Side-chain requirements for a nanobody against a pirin-like cupin domain

An exposed stretch of β-strand poses a double chemical problem for a binder. Its backbone amides and carbonyls need precisely placed partners to make up for the water they lose, while the side chains around it, here a mixture of nonpolar groups, charges and histidines, need a complementary surface. The target presenting this site is a pirin-like C-terminal cupin domain-containing protein from Burkholderia multivorans, and the binder is a nanobody. All structures and binding effects described here are predicted by computation, and none has been measured.

Target sequence: MPIVPLPGGGRIGVIAGACRGRTGPVTCVGAADIWDIALPLRASMPLPADAGDRAAIAVVDGRVRINGKLDVHPMHLVVFARAGHDASIDALAPSTLVFLRVRSARPARNGAWTSGAENLR

Starting nanobody sequence: DVQLVESGGGLVQPGGSLRLSCAASGFTFSSYNMGWFRQAPGKEREFIGSILNDGSIMFYAVSEKGRFTISRDNSKNTLYLQMNSLRPEDTAVYYCAATTSNGSIGAQKYWGQGTLVTVSS

Modelled complex:
Amino acid sequence: MPIVPLPGGGRIGVIAGACRGRTGPVTCVGAADIWDIALPLRASMPLPADAGDRAAIAVVDGRVRINGKLDVHPMHLVVFARAGHDASIDALAPSTLVFLRVRSARPARNGAWTSGAENLR
Amino acid sequence: DVQLVESGGGLVQPGGSLRLSCAASGFTFSSYNMGWFRQAPGKEREFIGSILNDGSIMFYAVSEKGRFTISRDNSKNTLYLQMNSLRPEDTAVYYCAATTSNGSIGAQKYWGQGTLVTVSS
């Protein structure tokens, strides 16, 4: 499982899909990402999803605050509506999250799904 | 006078579906986070899930495993709970609740009176 370090000491383990050019060992049908995210106390990150994506976060351990408003405890699932995917995630304790994203399809010249690499650059 | 009035409860067979509604009056609905709770006979009240005031984020107890969907319509001052694949264990009184606090299980400011859902063959 590839590991991508985060600013501020956290990390992303890529279970499925890709992160910064690293591809996870699990193959999903379609354009899905599944990441294991570890955040230390007080770490912050943006929700790594574009408008139109379907995204969710499961809190496995710790405690996070979403958008400075919503405190989420372990064994809770946060589902983001299609609009408003500019959320922030703040760790209130050392936290382990599972992030799930299904990327929106984009038209391609040859009918293949266009690379989402612009989301990583 | 603040009121939260649940409706849509009743008797349903296992595997069936129900949609609960919660009609709100007496306060600015769009300023409140809304949630669903339930209480089975002999058990403590259990958090099901909630939705932010603008509908941008829903969060659920993981035990629901994707069978329940929360939504709201701020133009109608109404909160909804769609329940699918119902099981006898889902038999309970279902309550809607409202809060301005930023916790997934924080104190609720207003409570409805509840609607009974019975799942039985």

In the starting model, binder Ser56 and Met58 of CDR2 and framework residues Tyr60 and Val62 form backbone hydrogen bonds with target Ala81, Val79, Leu77 and Met75, respectively. Around this ladder, binder Phe47 rests on target His76, binder Leu52 on target Leu70, and Asn102 of CDR3 on target Lys69. Each mutant is made from, and compared with, the best design so far, called the incumbent.

The first mutant changes Phe59 to Tyr in CDR2, where the phenyl ring lies against target Leu70 and Val78. It is a better predicted binder and becomes the incumbent. Tyrosine keeps both contacts and also reaches target Val72 and His76. It may sit more comfortably on this partly polar patch, although wider contact need not be the cause.

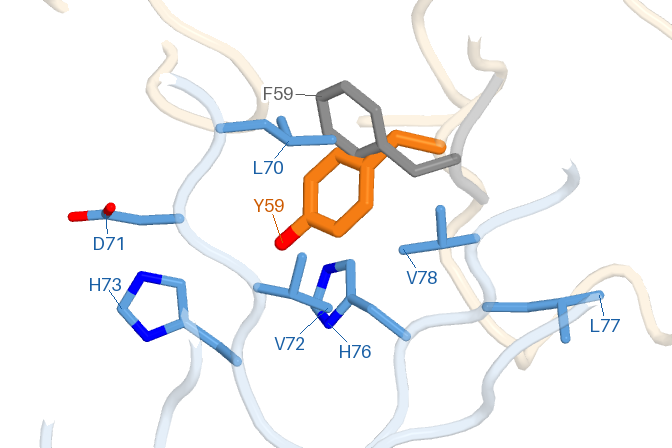
Phe59 to Tyr near target Leu70, Val72, His76 and Val78, with the old side chain gray, the new one orange and target residues blue. The close-ups each come from a single predicted structure, whose polar contacts are dashed; the description keeps to bonds found in a majority of the models.

Met58 to Thr alters the adjacent CDR2 residue, which pairs with the backbone of target Val79 and packs against both Val79 and Ala81. Predicted binding is far weaker. No reliable bound arrangement emerges, so one can only infer that a short, branched, polar side chain substitutes badly for flexible, nonpolar methionine.

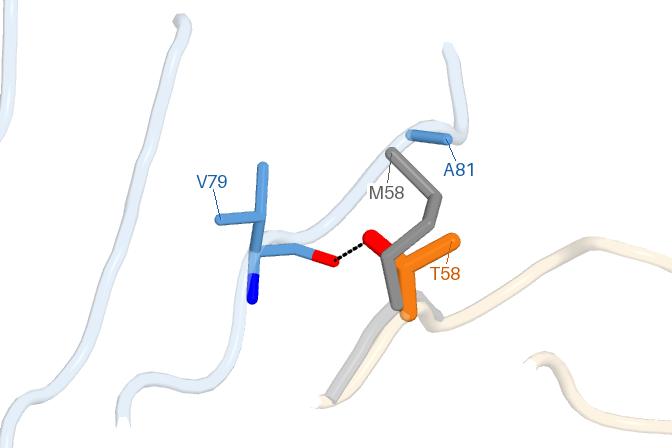
Met58 to Thr beside target Val79 and Ala81.

Ile57 to Phe replaces a CDR2 side chain that leans on target Phe80. This mutant ranks far worse, and its position on the target is uncertain. The rigid ring may be too large for the space that isoleucine fills.

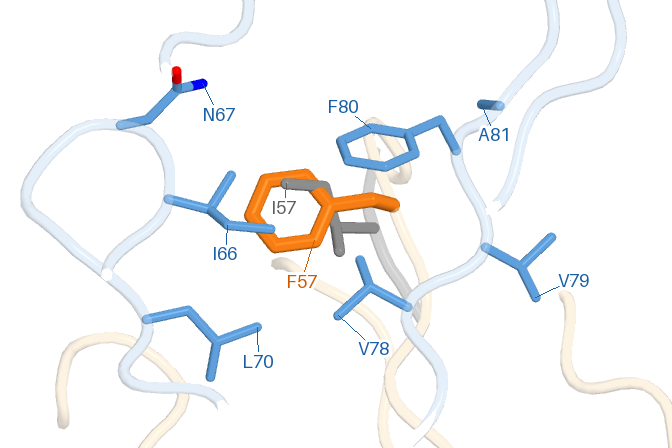
Ile57 to Phe among target Ile66, Leu70, Val78 and Phe80.

Met58 to Trp puts an indole where the binder's methionine meets target Val79 and Ala81. The result is a far poorer predicted binder, with no dependable model of the complex. Hydrophobicity alone seems insufficient, perhaps because so much bulk obstructs the backbone pairing.

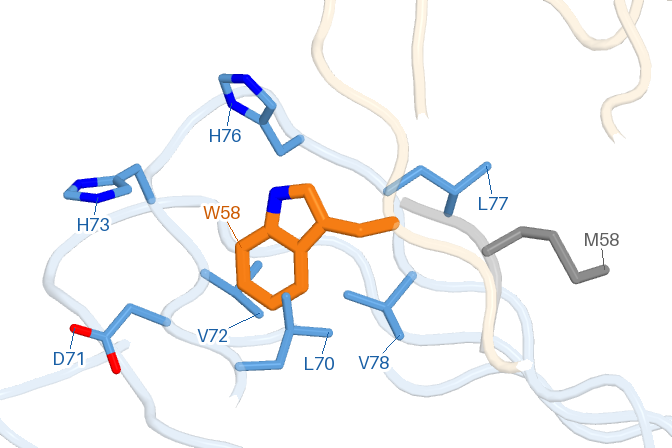
Met58 to Trp, overlaid on the incumbent's pose, with target Leu70, Val72, His76 and Val78.

Met58 to Val offers the same target residues, Val79 and Ala81, a small aliphatic group. The mutant ranks worse. Its backbone hydrogen bond to target Val79 survives, but the packing against both residues disappears, suggesting that valine lacks the necessary reach.

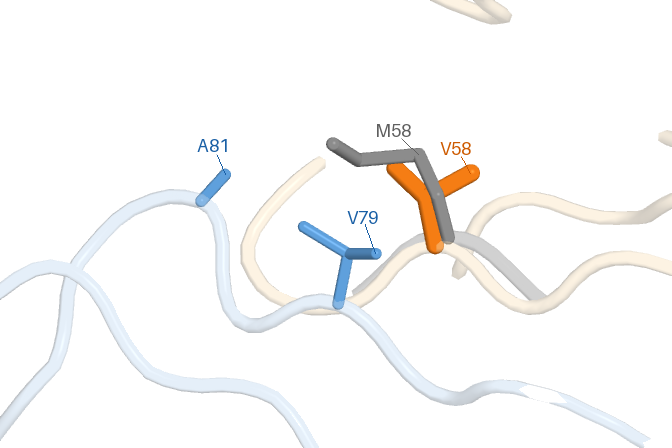
Met58 to Val next to target Val79 and Ala81.

In CDR3, Ile105 to Gln changes a residue that has no consistent contact with the target. Predicted binding is essentially unchanged, and isoleucine is retained. Glutamine forms a hydrogen bond to target His76, which may only repay the cost of taking both polar groups out of water.

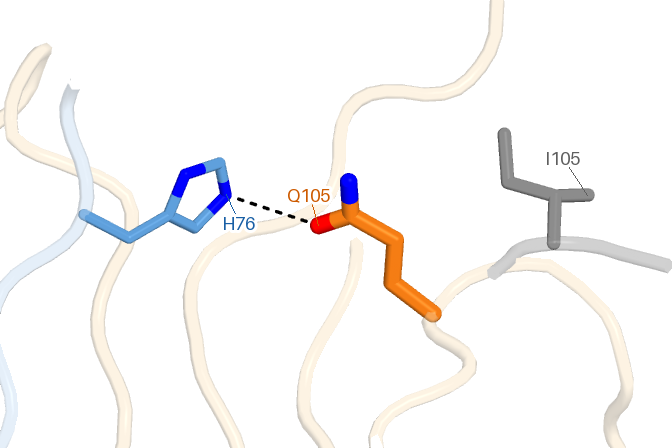
Ile105 to Gln with target His76, the incumbent overlaid on the mutant's pose.

Gly55 to Leu adds a side chain at a CDR2 position that only grazes target Ala81. The mutant ranks far worse and cannot be placed on the target with confidence. So slight an original contact does not explain this, but glycine permits backbone angles unfavorable to other residues, and the loop may depend on them.

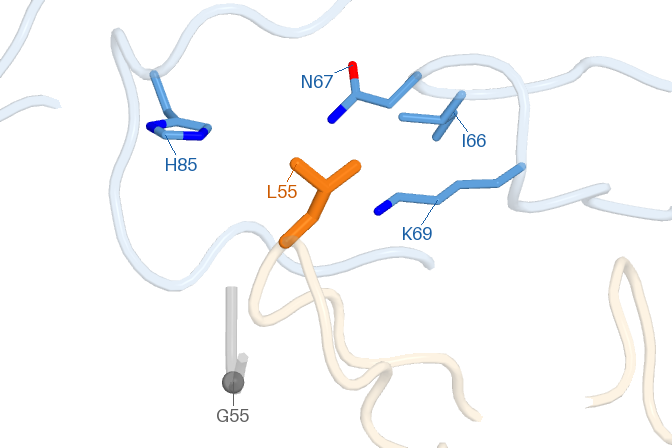
Gly55 to Leu, overlaid on the incumbent's pose, with target Ile66, Asn67, Lys69 and His85.

Tyr59 to Ser removes the binder ring that covers target Leu70, Val72, His76 and Val78. The mutant ranks about the same, so tyrosine stays. Serine merely brushes those residues and target Leu77, but binder Leu52 now packs against target Lys69, and binder Gly103 gains a backbone hydrogen bond with target Asp71. These additions may offset the lost packing.

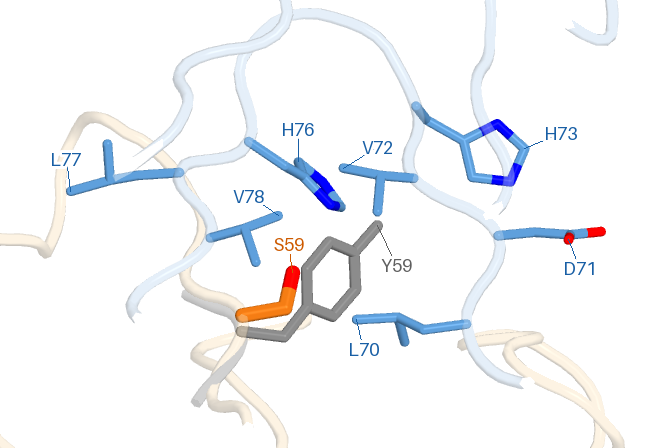
Tyr59 to Ser facing target Leu70, Val72, His76 and Val78.

Met58 to Tyr brings a phenol ring to the binder's contact with target Val79 and Ala81. Predicted binding is much weaker, and no trustworthy pose is obtained. Together with tryptophan, this suggests that the position accommodates large aromatic groups poorly.

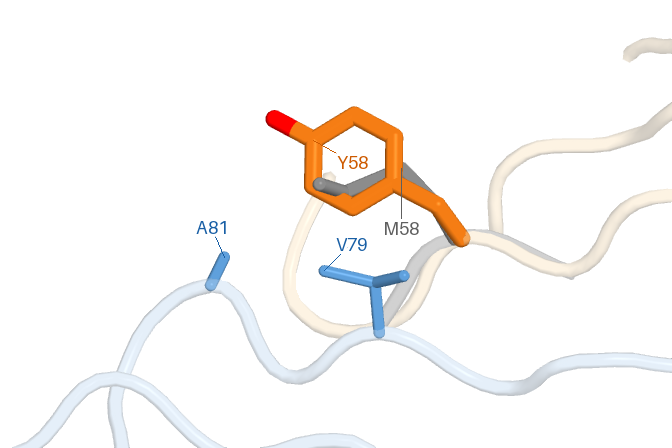
Met58 to Tyr alongside target Val79 and Ala81.

Tyr59 to Leu exchanges the ring lying on target Leu70, Val72, His76 and Val78 for an aliphatic side chain. This mutant ranks better and takes over as incumbent. Leucine keeps all of those partners except Leu70. Since serine matches tyrosine and leucine surpasses it, fit probably matters more here than size or aromaticity.

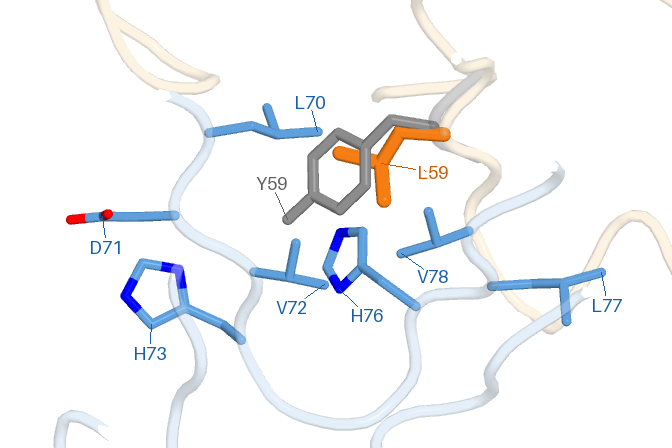
Tyr59 to Leu amid target Leu70, Val72, His76 and Val78.

With Leu59 in the binder, Met58 to Thr replaces a methionine that both hydrogen-bonds through its backbone to target Val79 and packs against it. The mutant is a far poorer predicted binder. The nanobody shifts, leaving threonine in only glancing contact with target Ser44, Met45 and Pro46, which suggests that methionine helps hold the strand pairing in place.

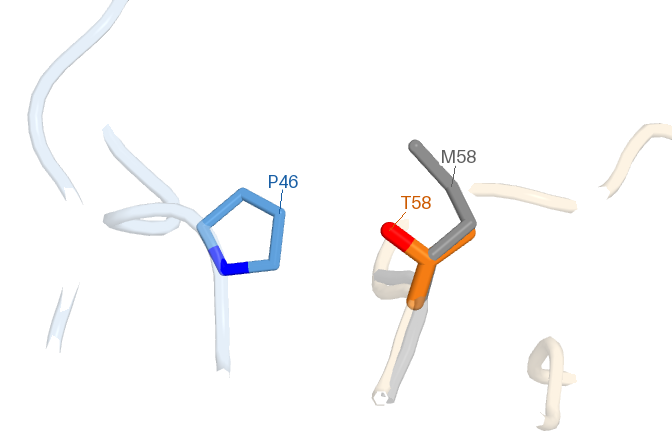
Met58 to Thr with target Pro46, the incumbent overlaid on the mutant's pose.

Leu59 to His introduces a polar ring where the binder's leucine touches target Val72, His76 and Val78. Predicted binding is weaker. Histidine packs against target Leu70 and His76 and hydrogen-bonds to the latter, while binder Met58 regains target Ala81. Packing on both valines is lost, however, and the new bond may not repay the burial of a polar ring.

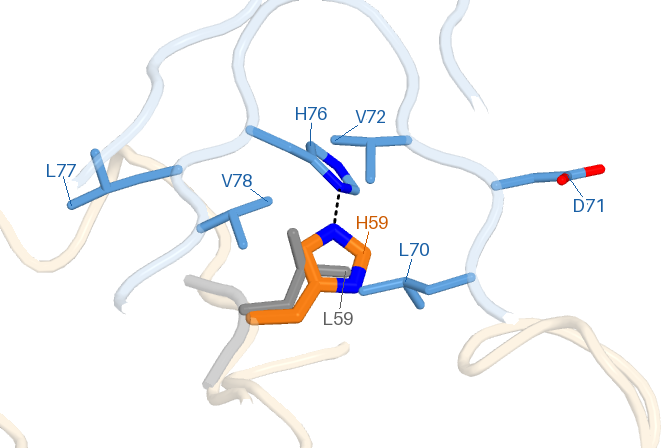
Leu59 to His near target Leu70, Val72, His76 and Val78.

Gly103 to Asp places a carboxylate at a CDR3 position that lightly touches target Lys69. The mutant ranks far better and is carried forward as the incumbent. Aspartate hydrogen-bonds to target His73, and its binder neighbors Asn102 and Ser104 both gain backbone hydrogen bonds with target Asp71. Binder Leu59 meanwhile trades target His76 for Leu70. The new carboxylate lies near the like charge of target Asp71, but a better-seated loop plausibly outweighs that repulsion.

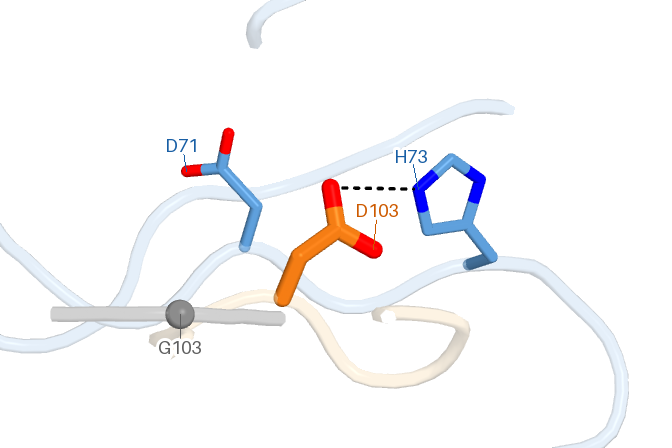
Gly103 to Asp with target Asp71 and His73, the preceding design overlaid on the mutant's pose.

Asn102 to Glu changes the CDR3 residue that rests on target Lys69 and pairs with the backbone of target Asp71. It gives a poorer predicted binder. Both contacts persist, binder Asp103 gains a salt bridge to target Arg63, and binder Leu59 recovers target His76. Binder Ser104, however, loses its packing on target Val72 and its hydrogen bond to target His76, a disturbance that may cost more than the gains return.

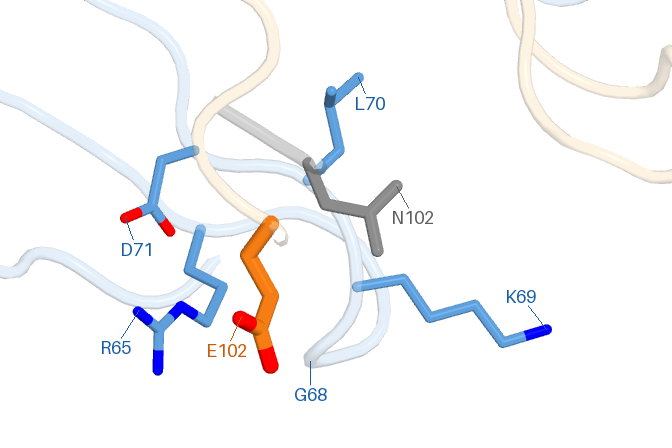
Asn102 to Glu near target Arg65, Lys69 and Asp71.

In the incumbent carrying Leu59 and Asp103, Met58 to Thr again alters the residue paired with and packed against target Val79. The mutant ranks far worse, with no well-defined binding mode. The added CDR3 contacts apparently cannot make up for the missing methionine.

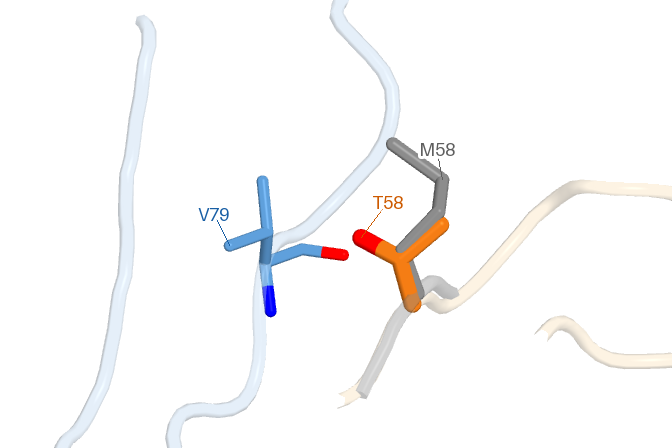
Met58 to Thr, overlaid on the incumbent's pose, with target Val79.

Ser104 to Glu replaces a CDR3 residue that packs against target Val72 and His76 and hydrogen-bonds to His76 and to the backbones of target Asp71 and His73. Predicted binding weakens. Glutamate gives up these interactions to lie on target Leu70, which binder Ile57 and Leu59 both release, and Leu59 also exchanges target Val78 for His76. The longer, charged side chain probably cannot fit the niche that serine occupies.

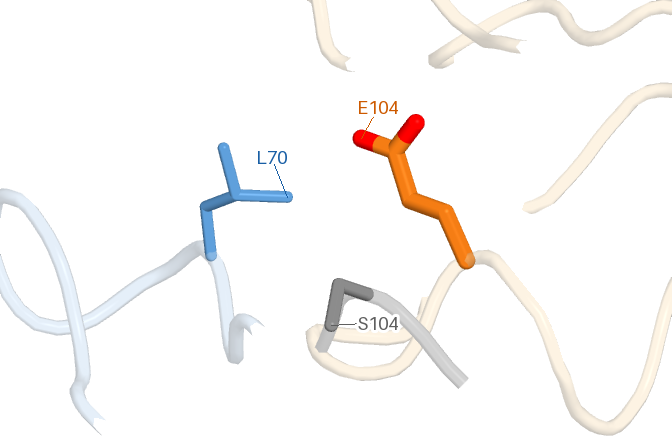
Ser104 to Glu with target Leu70, the incumbent overlaid on the mutant's pose.

Ile105 to Val shortens a CDR3 side chain that, in the present incumbent, rests against target His73. The mutant is a comparable predicted binder, and the incumbent stands. Valine makes the same contact, so isoleucine's extra carbon appears dispensable.

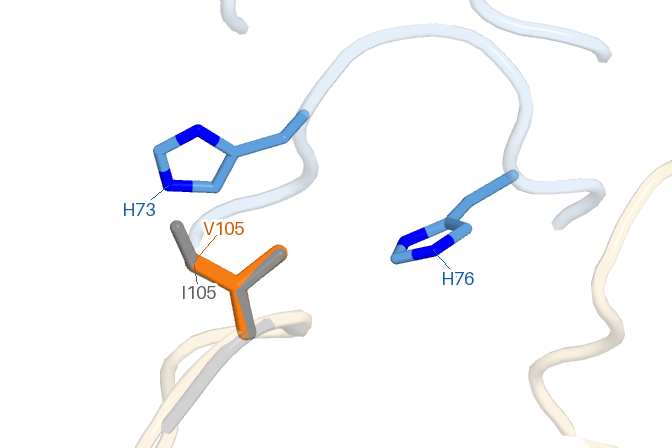
Ile105 to Val beside target His73 and His76.

Ile105 to Ser substitutes a small polar group at that same contact with target His73. Predicted binding is far weaker. Serine finds no lasting partner, the nanobody moves, and binder Ser104 loses its hydrogen bond to target His76. Nonpolar packing here probably steadies the loop, whereas glutamine is tolerated in the earlier design, where isoleucine has no such contact to lose.

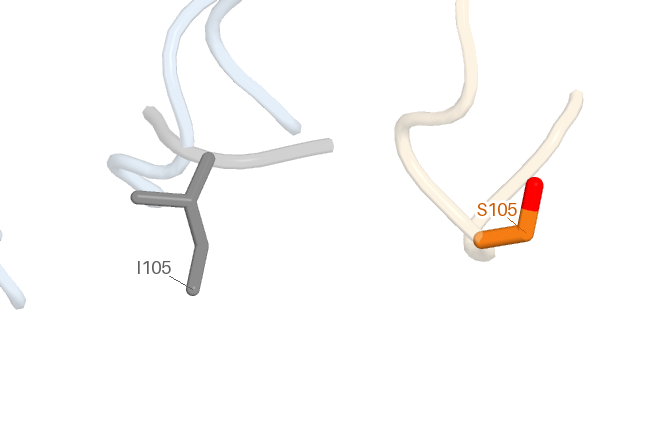
Ile105 to Ser, the incumbent overlaid on the mutant's pose, with no target residue near enough to draw.

The best design overall differs from the start by two replacements, Phe59 to Leu and Gly103 to Asp. It ranks far better than the starting nanobody, and its interface is predicted with confidence.

Final nanobody sequence: DVQLVESGGGLVQPGGSLRLSCAASGFTFSSYNMGWFRQAPGKEREFIGSILNDGSIMLYAVSEKGRFTISRDNSKNTLYLQMNSLRPEDTAVYYCAATTSNDSIGAQKYWGQGTLVTVSS

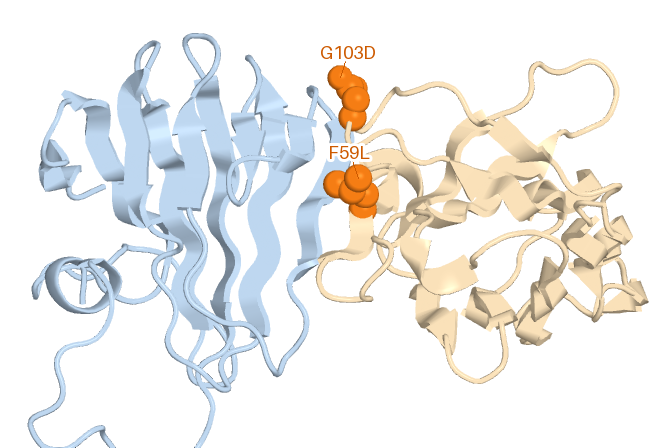
The final complex, with the target pale blue, the binder pale orange, and binder Leu59 and Asp103 as orange spheres.

The predictions favor a binder that satisfies this target's backbone in two places. Binder residues 56, 58, 60 and 62 pair along target Ala81 to Met75, while binder residues 102 and 104 pair with target Asp71. Around the first segment, the preferred binder residues are glycine at 55, isoleucine at 57 against target Leu70 and Phe80, and long, flexible methionine at 58 against target Val79. Binder position 59 is more tolerant, but does best with leucine on the nonpolar patch of target Leu70, Val72 and Val78.

In CDR3, the predictions favor neutral asparagine at 102, aspartate at 103 to hydrogen-bond with target His73, small serine at 104 to do the same with target His76, and isoleucine or valine at 105 to cover target His73. The binder replacements they disfavor are leucine at 55, aromatic bulk at 57 or 58, short branched residues at 58, histidine at 59, glutamate at 102 or 104, and serine at 105. In these models, a new hydrogen bond or salt bridge is no guarantee of stronger predicted binding, and it is best judged by what happens to the backbone pairing and packing around it.